# Editing an antibody Fv against a CcdB family protein

The starting design is an antibody Fv modelled against a CcdB family protein from Alphaproteobacteria. Nothing here is measured: all structures and outcomes are computed.

Target sequence: MAQYDVWALTEGDWVVDVQSDLLEPANTRVVVPLIAPDPAGRTLQRLNPILKVEADRLLLATQLIGAVRRSDLKRKIGSVSDQADAITAALDMLITGF

Starting design: VH: EVQLVESGGGLIQPGGSLRLSCAASGFTFSEYWMSWVRQAPGKGLEWVSVITDEGDIYYADSVKGRFTISRDNSKNTLYLQMSSLRAEDTAVYYCARGYGKVLAYWGQGTMVTVSS VL: DIQMTQSPFTLSASVGDRVTITCRASQSILWHLNWYQQKPGKAPKLLIYAIGFLVSGVPSRFSGSESGTDFTLTISSLQPEDFATYYCQQDYSYPFTFGQGTKVEIK

A model of the two together, with the target as the first chain:
């Protein structure tokens, strides 16, 4: 498992693994859900960036961050490591307000 | 700009059949999940059925086997074929466009009254 | 089927009041909780999706939160246009059930 891997928890429920690679052996992973963006909408772009995941555009629901067991991560969808700066900025806003 | 217009409602006897239509405009119809939701007079909302952009179909247990949802992407139209109608099917029927599962846009509804 | 239980069924309030509506799911639904507003004679309008994400154009006085299987819609300062019926809905598993509604009335 690597930081910024995208996993399926259940059908239609995708998460981004945001846990540091230094903590890869841990039994839990810190994840952020990816959800359908507001089709009419605006969010705080820094807190809730839109990520390109394969052919989809999905909203990073940063305020829904949580821990799951490694065994709950069923299938790897891909990686969003090429968008790490947006994810890091969202986590910084969540945790520090900056 | 997104518009959903339901039609085909009316008065029908128990056991009868009726086909509802929902004309869609202002978006690429084939890319969206489309749903039917109903509301009996003075009652709450009841989810009825969905058809996905890939053609997968799901129904509420209360209508399964009696209602058939379909879509014609060439006509930008959603359908609900209702048969074996019962008094408890009396409701306003709303067409809704999903972005995925979320019902972001709704029509104004068409009234179906099932009574003898 | 997942049952969604709203409380209260009816709520009387004055303009400027803080209003809280609660919705309880009969099982875990993760983040799959939406809120709708409906005015008499009108179609429902989506306010909030995924617990607390406001739809564009919805005033910031609306907010959503959760604790376990309890979900809360809050209107921080009720306005005249907010007198309506509010529904929660889960979209975690079929059928995508609604709560029974909470009517917010003028006191």
């Amino acid at each position: 498992m690597a930081q910024y891997d995208v996993w399926a928890l259940t059908e239609g429920d995708w998460v981004v693994d945001v846990q540091s690679d230094l903590l890869e052996p841990a039994n839990t992973r810190v994840v952020v859900p990816l959800i359908a963006p507001d089709p009419a909408g605006r969010t705080l772009q820094r807190l809730n960036p839109i990520l390109k995941v394969e052919a989809d555009r999905l909203l990073l629901a940063t305020q829904l961050i949580g821990a799951v067991r490694r065994s709950d991560l069923k299938r790897k969808i891909g990686s969003v490591s090429d968008q790490a700066d947006a994810i890091t900025a969202a986590l910084d806003m969540l945790i520090t307000g900056f | 700009e997104v518009q959903l217009v339901e039609s085909g409602g009316g008065l029908i006897q128990p056991g009868g059949s009726l086909r509802l239509s929902c004309a869609a405009s202002g978006f690429t119809f084939s890319e969206y999940w489309m749903s039917w939701v109903r509301q009996a007079p003075g009652k709450g909302l009841e989810w009825v059925s969905v058809i996905t952009d890939e053609g997968d179909i799901y129904y509420a247990d209360s209508v399964k086997g009696r209602f058939t949802i379909s879509r014609d992407n060439s006509k930008n139209t959603l359908y609900l074929q209702m048969s074996s109608l019962r008094a408890e099917d009396t409701a306003v029927y709303y067409c809704a466009r999903g972005y995925g599962k979320v019902l972001a846009y709704w029509g104004q509804g068409t009234m179906v009254t099932v009574s003898s | 089927d997942i049952q969604m239980t709203q409380s209260p069924f009816t709520l009387s309030a004055s303009v400027g009041d803080r209003v809280t509506i609660t919705c309880r799911a009969s099982q875990s639904i993760l983040w799959h909780l939406n809120w709708y507003q409906q005015k008499p004679g009108k179609a429902p309008k989506l306010l909030i999706y995924a617990i607390g994400f406001l739809v564009s154009g919805v005033p910031s006085r609306f907010s959503g939160s959760e604790s376990g299987t309890d979900f809360t819609l809050t209107i921080s300062s009720l306005q005249p246009e907010d007198f309506a019926t509010y529904y929660c809905q889960q979209d975690y598993s079929y059928p995508f059930t609604f709560g029974q509604g909470t009517k917010v009335e003028i006191k």

Numbering is sequential along each chain. Light-chain Trp31, Tyr49 and Phe53 gather around target Ile35, while light-chain His32 hydrogen-bonds to target Asp13 and the backbone of light-chain Ser56 to target Asp38. Heavy-chain Tyr99 and Ala104, in CDR-H3, rest against the target loop that includes Ala36 to Pro39.

Each mutant is compared with its parent, the best design so far, and its edits are carried forward only if it improves on that parent.

## Light-chain p.Phe53Leu

Phe53, in CDR-L2, lies against target Ile35, Asn48, Leu59, Ala61, Gln63 and Leu64. Changing it to leucine is predicted to decrease affinity. The mutant cannot be placed reliably, but leucine probably covers less of this largely hydrophobic patch.

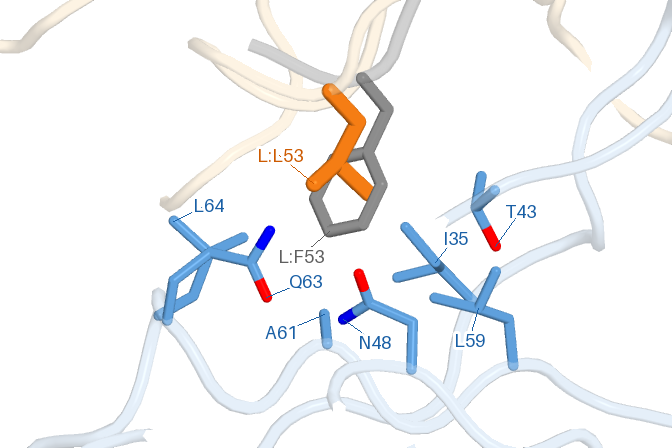
Light-chain p.Phe53Leu, with the old side chain gray, the new one orange, and target residues including Ile35, Leu59 and Leu64 blue. In every panel, a dashed line is a polar contact in that particular model; the text follows the consensus of the predictions, so the two can differ.

## Light-chain p.Trp31Phe and p.Leu54Trp

Trp31, in CDR-L1, contacts target Asp13, Pro33, Ile35 and Leu64, whereas Leu54 only grazes target Asp38. Together the edits are predicted to be detrimental to binding. No dependable pose emerges, so either the smaller ring at 31 or the added bulk at 54 could be responsible.

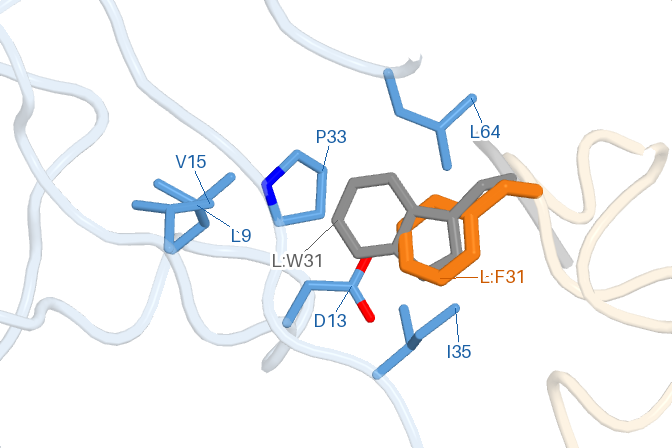
Light-chain p.Trp31Phe beside target Asp13, Pro33, Ile35 and Leu64.

## Light-chain p.Ala50Gly

Ala50, in CDR-L2, brushes target Ile35 and Leu64. The computed result for glycine is a loss of binding. The mutant's placement is uncertain, though removing the methyl group may leave a gap or loosen the loop.

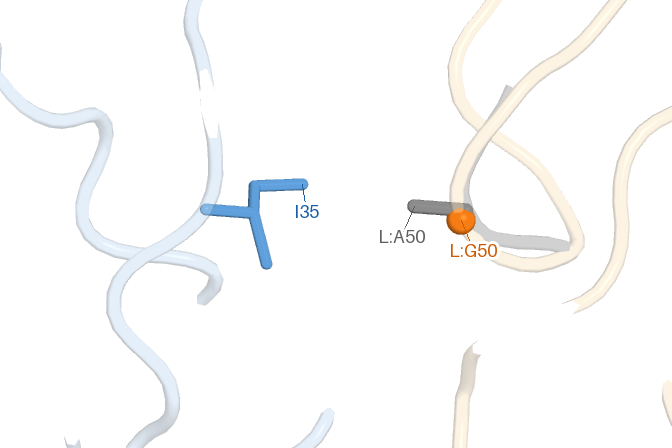
Light-chain p.Ala50Gly beside target Ile35.

## Light-chain p.Trp31Leu and p.His32Arg

These edits replace the indole lying on target Asp13, Pro33, Ile35 and Leu64, and the histidine bonded to Asp13. The mutant is expected to underperform the parent by a wide margin, and it has no reliable pose. Arginine can pair with aspartate, but that apparently cannot make up for losing both rings.

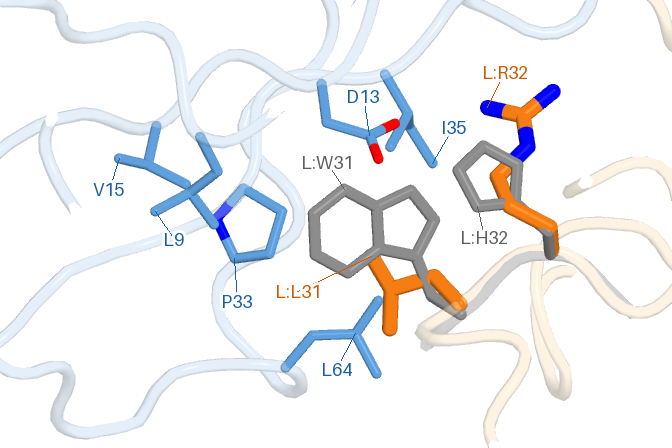
Light-chain p.Trp31Leu and p.His32Arg, laid onto the parent's pose near target Asp13, Pro33 and Leu64.

## Light-chain p.Leu30Arg

Leu30, in CDR-L1, makes only glancing contact with target Asp13. Once it becomes arginine, the modelled interaction is strengthened. Arg30 forms a salt bridge with target Asp13, lies along Leu9 and hydrogen-bonds to the side chain and backbone of Thr10. Light-chain Tyr92 also meets target Glu11. A long, positive side chain seems to suit this acidic edge, and the edit is kept.

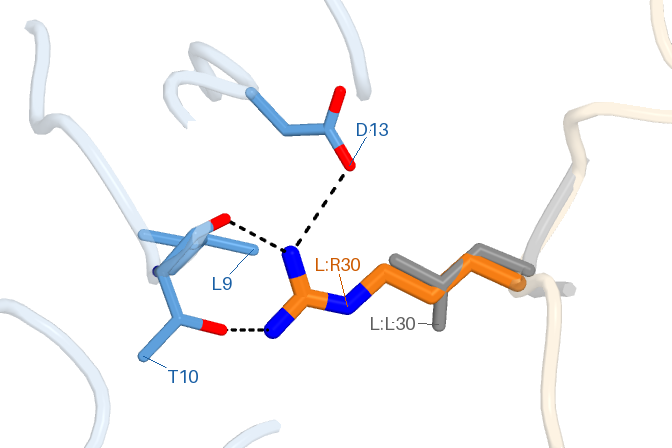
Light-chain p.Leu30Arg with target Leu9, Thr10 and Asp13.

## Light-chain p.Trp31Met and p.His32Gln

In the new parent, Trp31 still covers target Asp13, Pro33, Ile35 and Leu64, and His32 still bonds to Asp13. In this mutant, the predicted interaction is greatly weakened. No pose can be trusted, but methionine is hydrophobic and glutamine can hydrogen-bond, which suggests that ring shape matters at one or both positions.

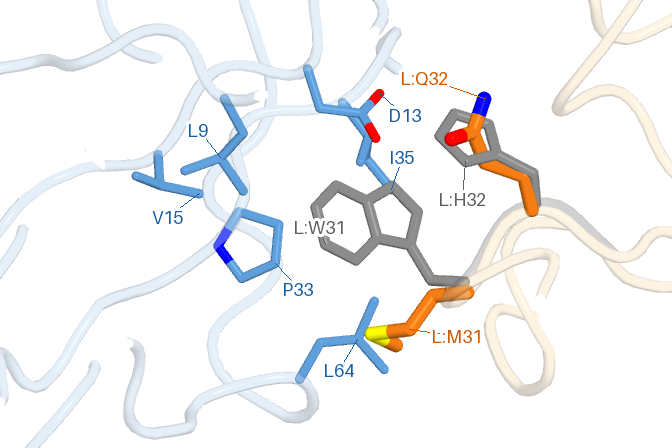
Light-chain p.Trp31Met and p.His32Gln, laid onto the parent's pose near target Asp13, Pro33 and Ile35.

## Heavy-chain p.Asp53Lys and light-chain p.Ser93Thr

Neither Asp53 in CDR-H2 nor Ser93 in CDR-L3 touches the target consistently. The pair of edits increases predicted affinity, and both are carried forward. Lys53 makes a salt bridge with target Asp56, while Thr93 finds no lasting partner. The charge reversal is the more visible explanation, although neither edit is tested alone.

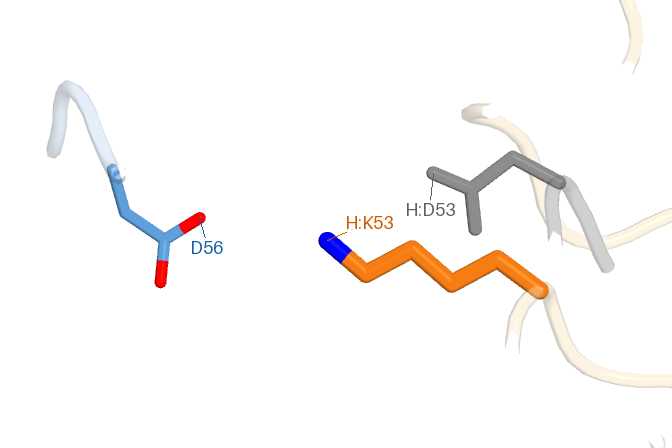
Heavy-chain p.Asp53Lys with target Asp56.

## Heavy-chain p.Arg97Tyr and p.Leu103Met

In CDR-H3, Arg97 skims target Pro39, and Leu103 has no stable target contact. The edits are computed to benefit binding, and both join the parent. Neither new residue engages the target steadily. Heavy-chain Tyr99 gains contact with target Asp38 and Pro39, while light-chain Leu54 loses a backbone hydrogen bond to target Arg42. The benefit may come indirectly, through a shift in CDR-H3.

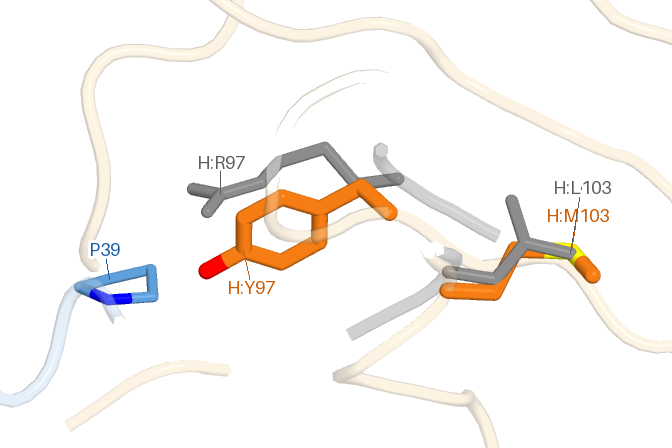
Heavy-chain p.Arg97Tyr and p.Leu103Met with target Pro39.

## Light-chain p.Ala50Pro and p.Val55Ile

Ala50 lightly touches target Ile35 and Leu64, as Val55 does target Asp38. The prediction for this pair is a loss. Pro50 presses on target Ile35, and Ile55 still only grazes Asp38. Light-chain Tyr49 gains contact with target Ala36, but light-chain Phe53 trades target Ile35 for Arg42. Proline may displace that ring, though its effect is not isolated.

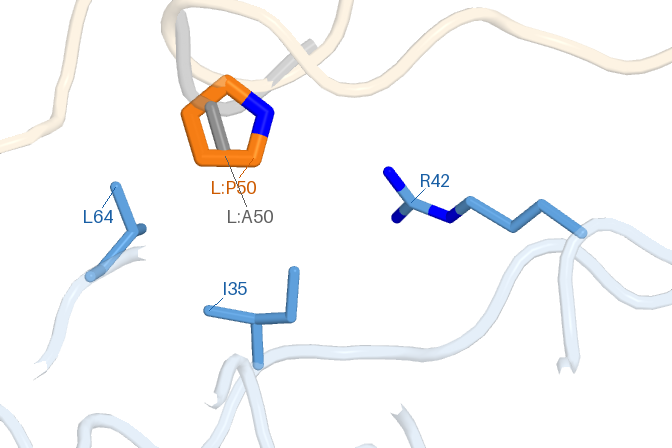
Light-chain p.Ala50Pro with target Ile35, Arg42 and Leu64.

## Heavy-chain p.Tyr99Trp and light-chain p.Tyr49Leu

Tyr99 runs along target Ala36 to Pro39 and hydrogen-bonds to Asp38, while the framework residue Tyr49 rests on target Ile35. The mutant is predicted to fall far short of the parent. Trp99 retains only target Ala36 and Asp38, without the hydrogen bond, and Leu49 scarcely reaches target Ile35 and Ala36. Poorer fit at either site could contribute.

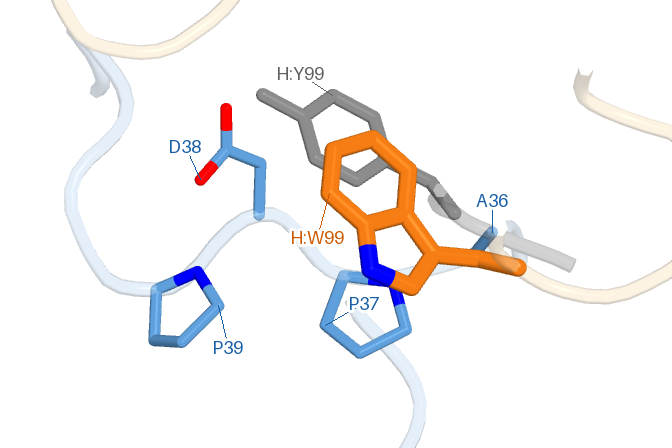
Heavy-chain p.Tyr99Trp with target Ala36, Pro37, Asp38 and Pro39.

## Light-chain p.Ala50Thr

Here Ala50, at the fringe of target Ile35 and Leu64, becomes a branched, more polar residue. Once the edit is made, the modelled interaction is undermined. Thr50 sits against target Ile35, so the contacts alone do not explain the loss. Alongside the glycine and proline mutants, this suggests a space best fitted by alanine.

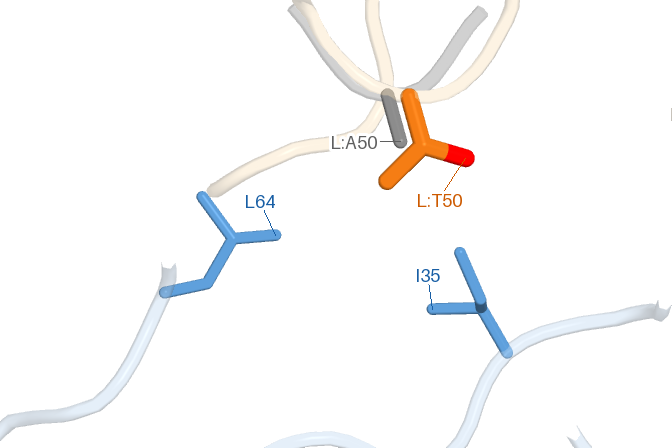
Light-chain p.Ala50Thr with target Ile35 and Leu64.

## Heavy-chain p.Tyr32Leu and p.Gly100Asp

Tyr32, in CDR-H1, just reaches target Pro39, and Gly100, in CDR-H3, just reaches target Ala36. In this mutant, the computed interaction is weakened. Asp100 meets target Ala36, but Leu32 has no lasting contact, and heavy-chain Tyr99 stops packing against target Pro37 and Asp38. Replacing a flexible glycine may distort CDR-H3, though the missing ring at 32 could also matter.

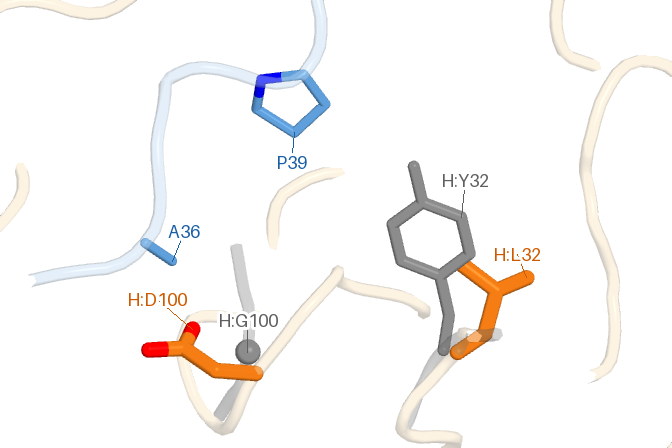
Heavy-chain p.Gly100Asp and p.Tyr32Leu with target Ala36 and Pro39.

## Light-chain p.Phe53Leu on the current parent

Phe53 now covers target Ile35, Leu59, Ala61, Gln63 and Leu64. Leucine again lowers predicted affinity. Of that patch, Leu53 holds only Gln63, and light-chain Ser56 loses its hydrogen bonding to target Asp38. Heavy-chain Tyr32 and Tyr97 gain contact with target Pro39, apparently too little to offset the ring's broad coverage.

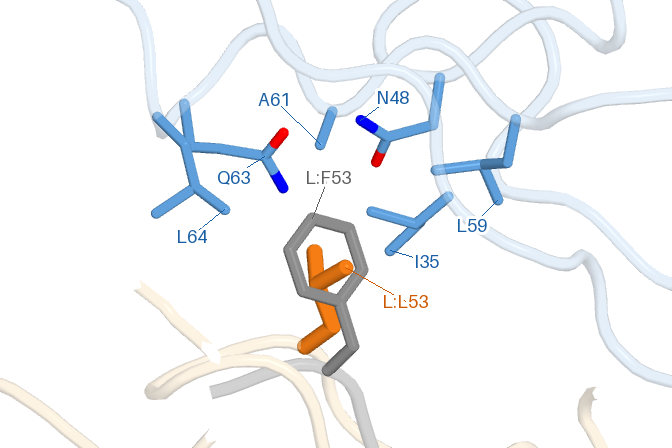
Light-chain p.Phe53Leu with target Ile35, Leu59, Ala61, Gln63 and Leu64.

## Heavy-chain p.Ala104Met

In this parent, Ala104 has no steady contact with the target. The methionine mutant is expected to outbind the parent, and replaces it. Met104 lies against target Asp38 and Pro39, while heavy-chain Tyr99 gives up packing there and hydrogen-bonds to target Asp56. Light-chain Tyr49 gains a bond to the target Ala36 backbone, and light-chain Ser56 loses its side-chain bond to target Asp38. The longer residue plausibly fills space that alanine cannot.

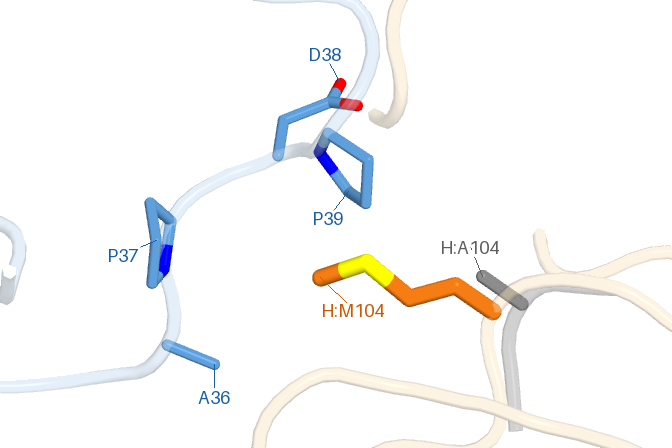
Heavy-chain p.Ala104Met beside target Ala36 to Pro39.

## Heavy-chain p.Tyr99Arg and light-chain p.Phe53Leu

Tyr99 now touches target Ala36, Pro37 and Leu58, and hydrogen-bonds to target Asp56 and the Arg57 backbone. Phe53 covers its usual patch. The predicted outcome is a loss of binding. Arg99 keeps only target Pro37, Leu53 merely skims the patch, and light-chain Tyr49 loses its bond to target Ala36. Since p.Phe53Leu is unfavorable alone, the share due to arginine is unclear.

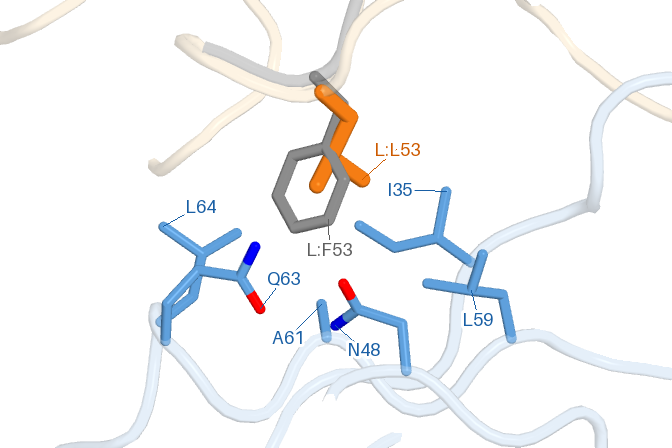
Light-chain p.Phe53Leu with target Ile35, Asn48, Leu59 and Gln63.

## Heavy-chain p.Asp56Ser

The binder's own Asp56, in CDR-H2, has no consistent target partner. The serine mutant is predicted to bind less well than the parent. Heavy-chain Ser56 and Tyr58 hydrogen-bond to target Glu11, but heavy-chain Glu54 now lies near that like charge. Light-chain Arg30 pairs with target Asp72 and loses its Leu9 packing, Thr10 backbone bond and Asp13 salt bridge. These costs probably outweigh the new bonds.

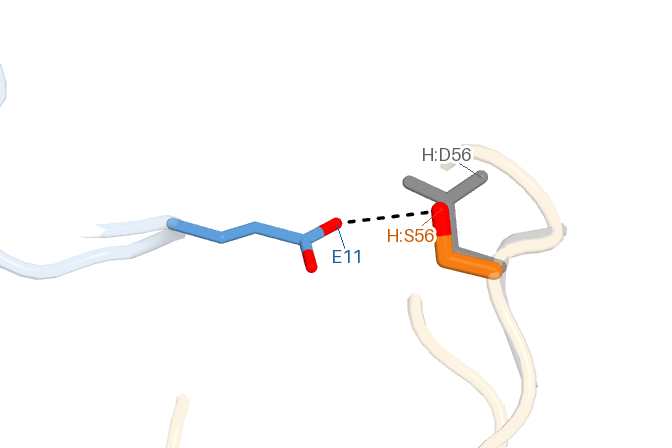
Heavy-chain p.Asp56Ser with target Glu11, the parent laid onto the mutant's pose.

## Light-chain p.Val55Leu

Val55, in CDR-L2, makes marginal contact with target Asp38. With leucine in its place, the modelled interaction is strengthened, and the edit is kept. Leu55 settles against target Asp38, and heavy-chain Lys101 gains a hydrogen bond to the target Glu11 backbone. Leucine branches farther from the backbone than valine or isoleucine, which may explain its closer fit.

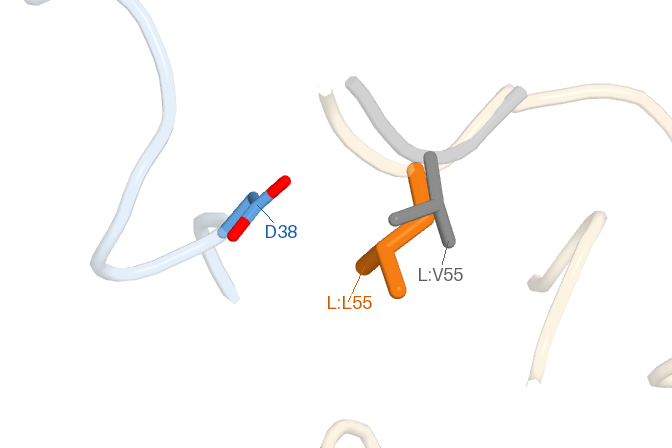
Light-chain p.Val55Leu with target Asp38.

## The resulting design

The best design carries heavy-chain p.Asp53Lys, p.Arg97Tyr, p.Leu103Met and p.Ala104Met, with light-chain p.Leu30Arg, p.Val55Leu and p.Ser93Thr. It is predicted to bind far better than the start, and its interface is modelled with confidence.

Final design: VH: EVQLVESGGGLIQPGGSLRLSCAASGFTFSEYWMSWVRQAPGKGLEWVSVITKEGDIYYADSVKGRFTISRDNSKNTLYLQMSSLRAEDTAVYYCAYGYGKVMMYWGQGTMVTVSS VL: DIQMTQSPFTLSASVGDRVTITCRASQSIRWHLNWYQQKPGKAPKLLIYAIGFLLSGVPSRFSGSESGTDFTLTISSLQPEDFATYYCQQDYTYPFTFGQGTKVEIK

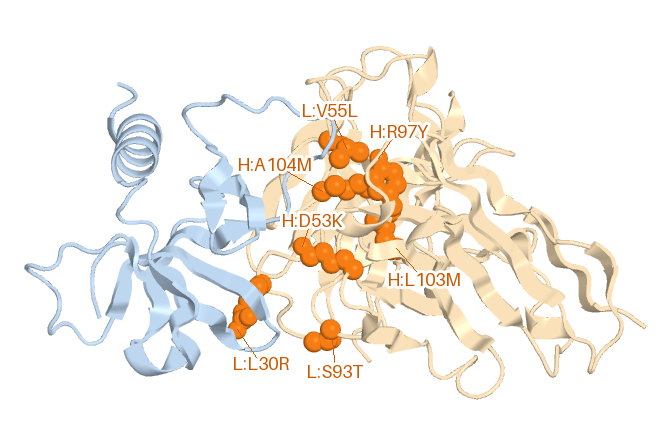
The whole final complex, with the target pale blue, the binder pale orange, and side chains that differ from the start as orange spheres.

## What this target wants from a binder

The predictions favor aromatic cover for the hydrophobic surface around target Ile35 and Leu64, supplied by light-chain Trp31, Tyr49 and Phe53, with a small alanine at light-chain 50. Along target Ala36 to Pro39, they favor heavy-chain Tyr99 and nonpolar side chains with enough reach, namely heavy-chain Met104 and light-chain Leu55.

Around this core, the models favor positive charges and hydrogen-bond donors facing the target's acids: light-chain Arg30 and His32 at target Asp13 and, less certainly, heavy-chain Lys53 at target Asp56.

The predictions argue against swapping interface rings for non-aromatic side chains, most clearly at light-chain 53, as the others are changed only in pairs. They also disfavor glycine, threonine and possibly proline at light-chain 50, and new hydrogen bonds that come at the cost of crowding like charges or pulling light-chain Arg30 away from target Asp13.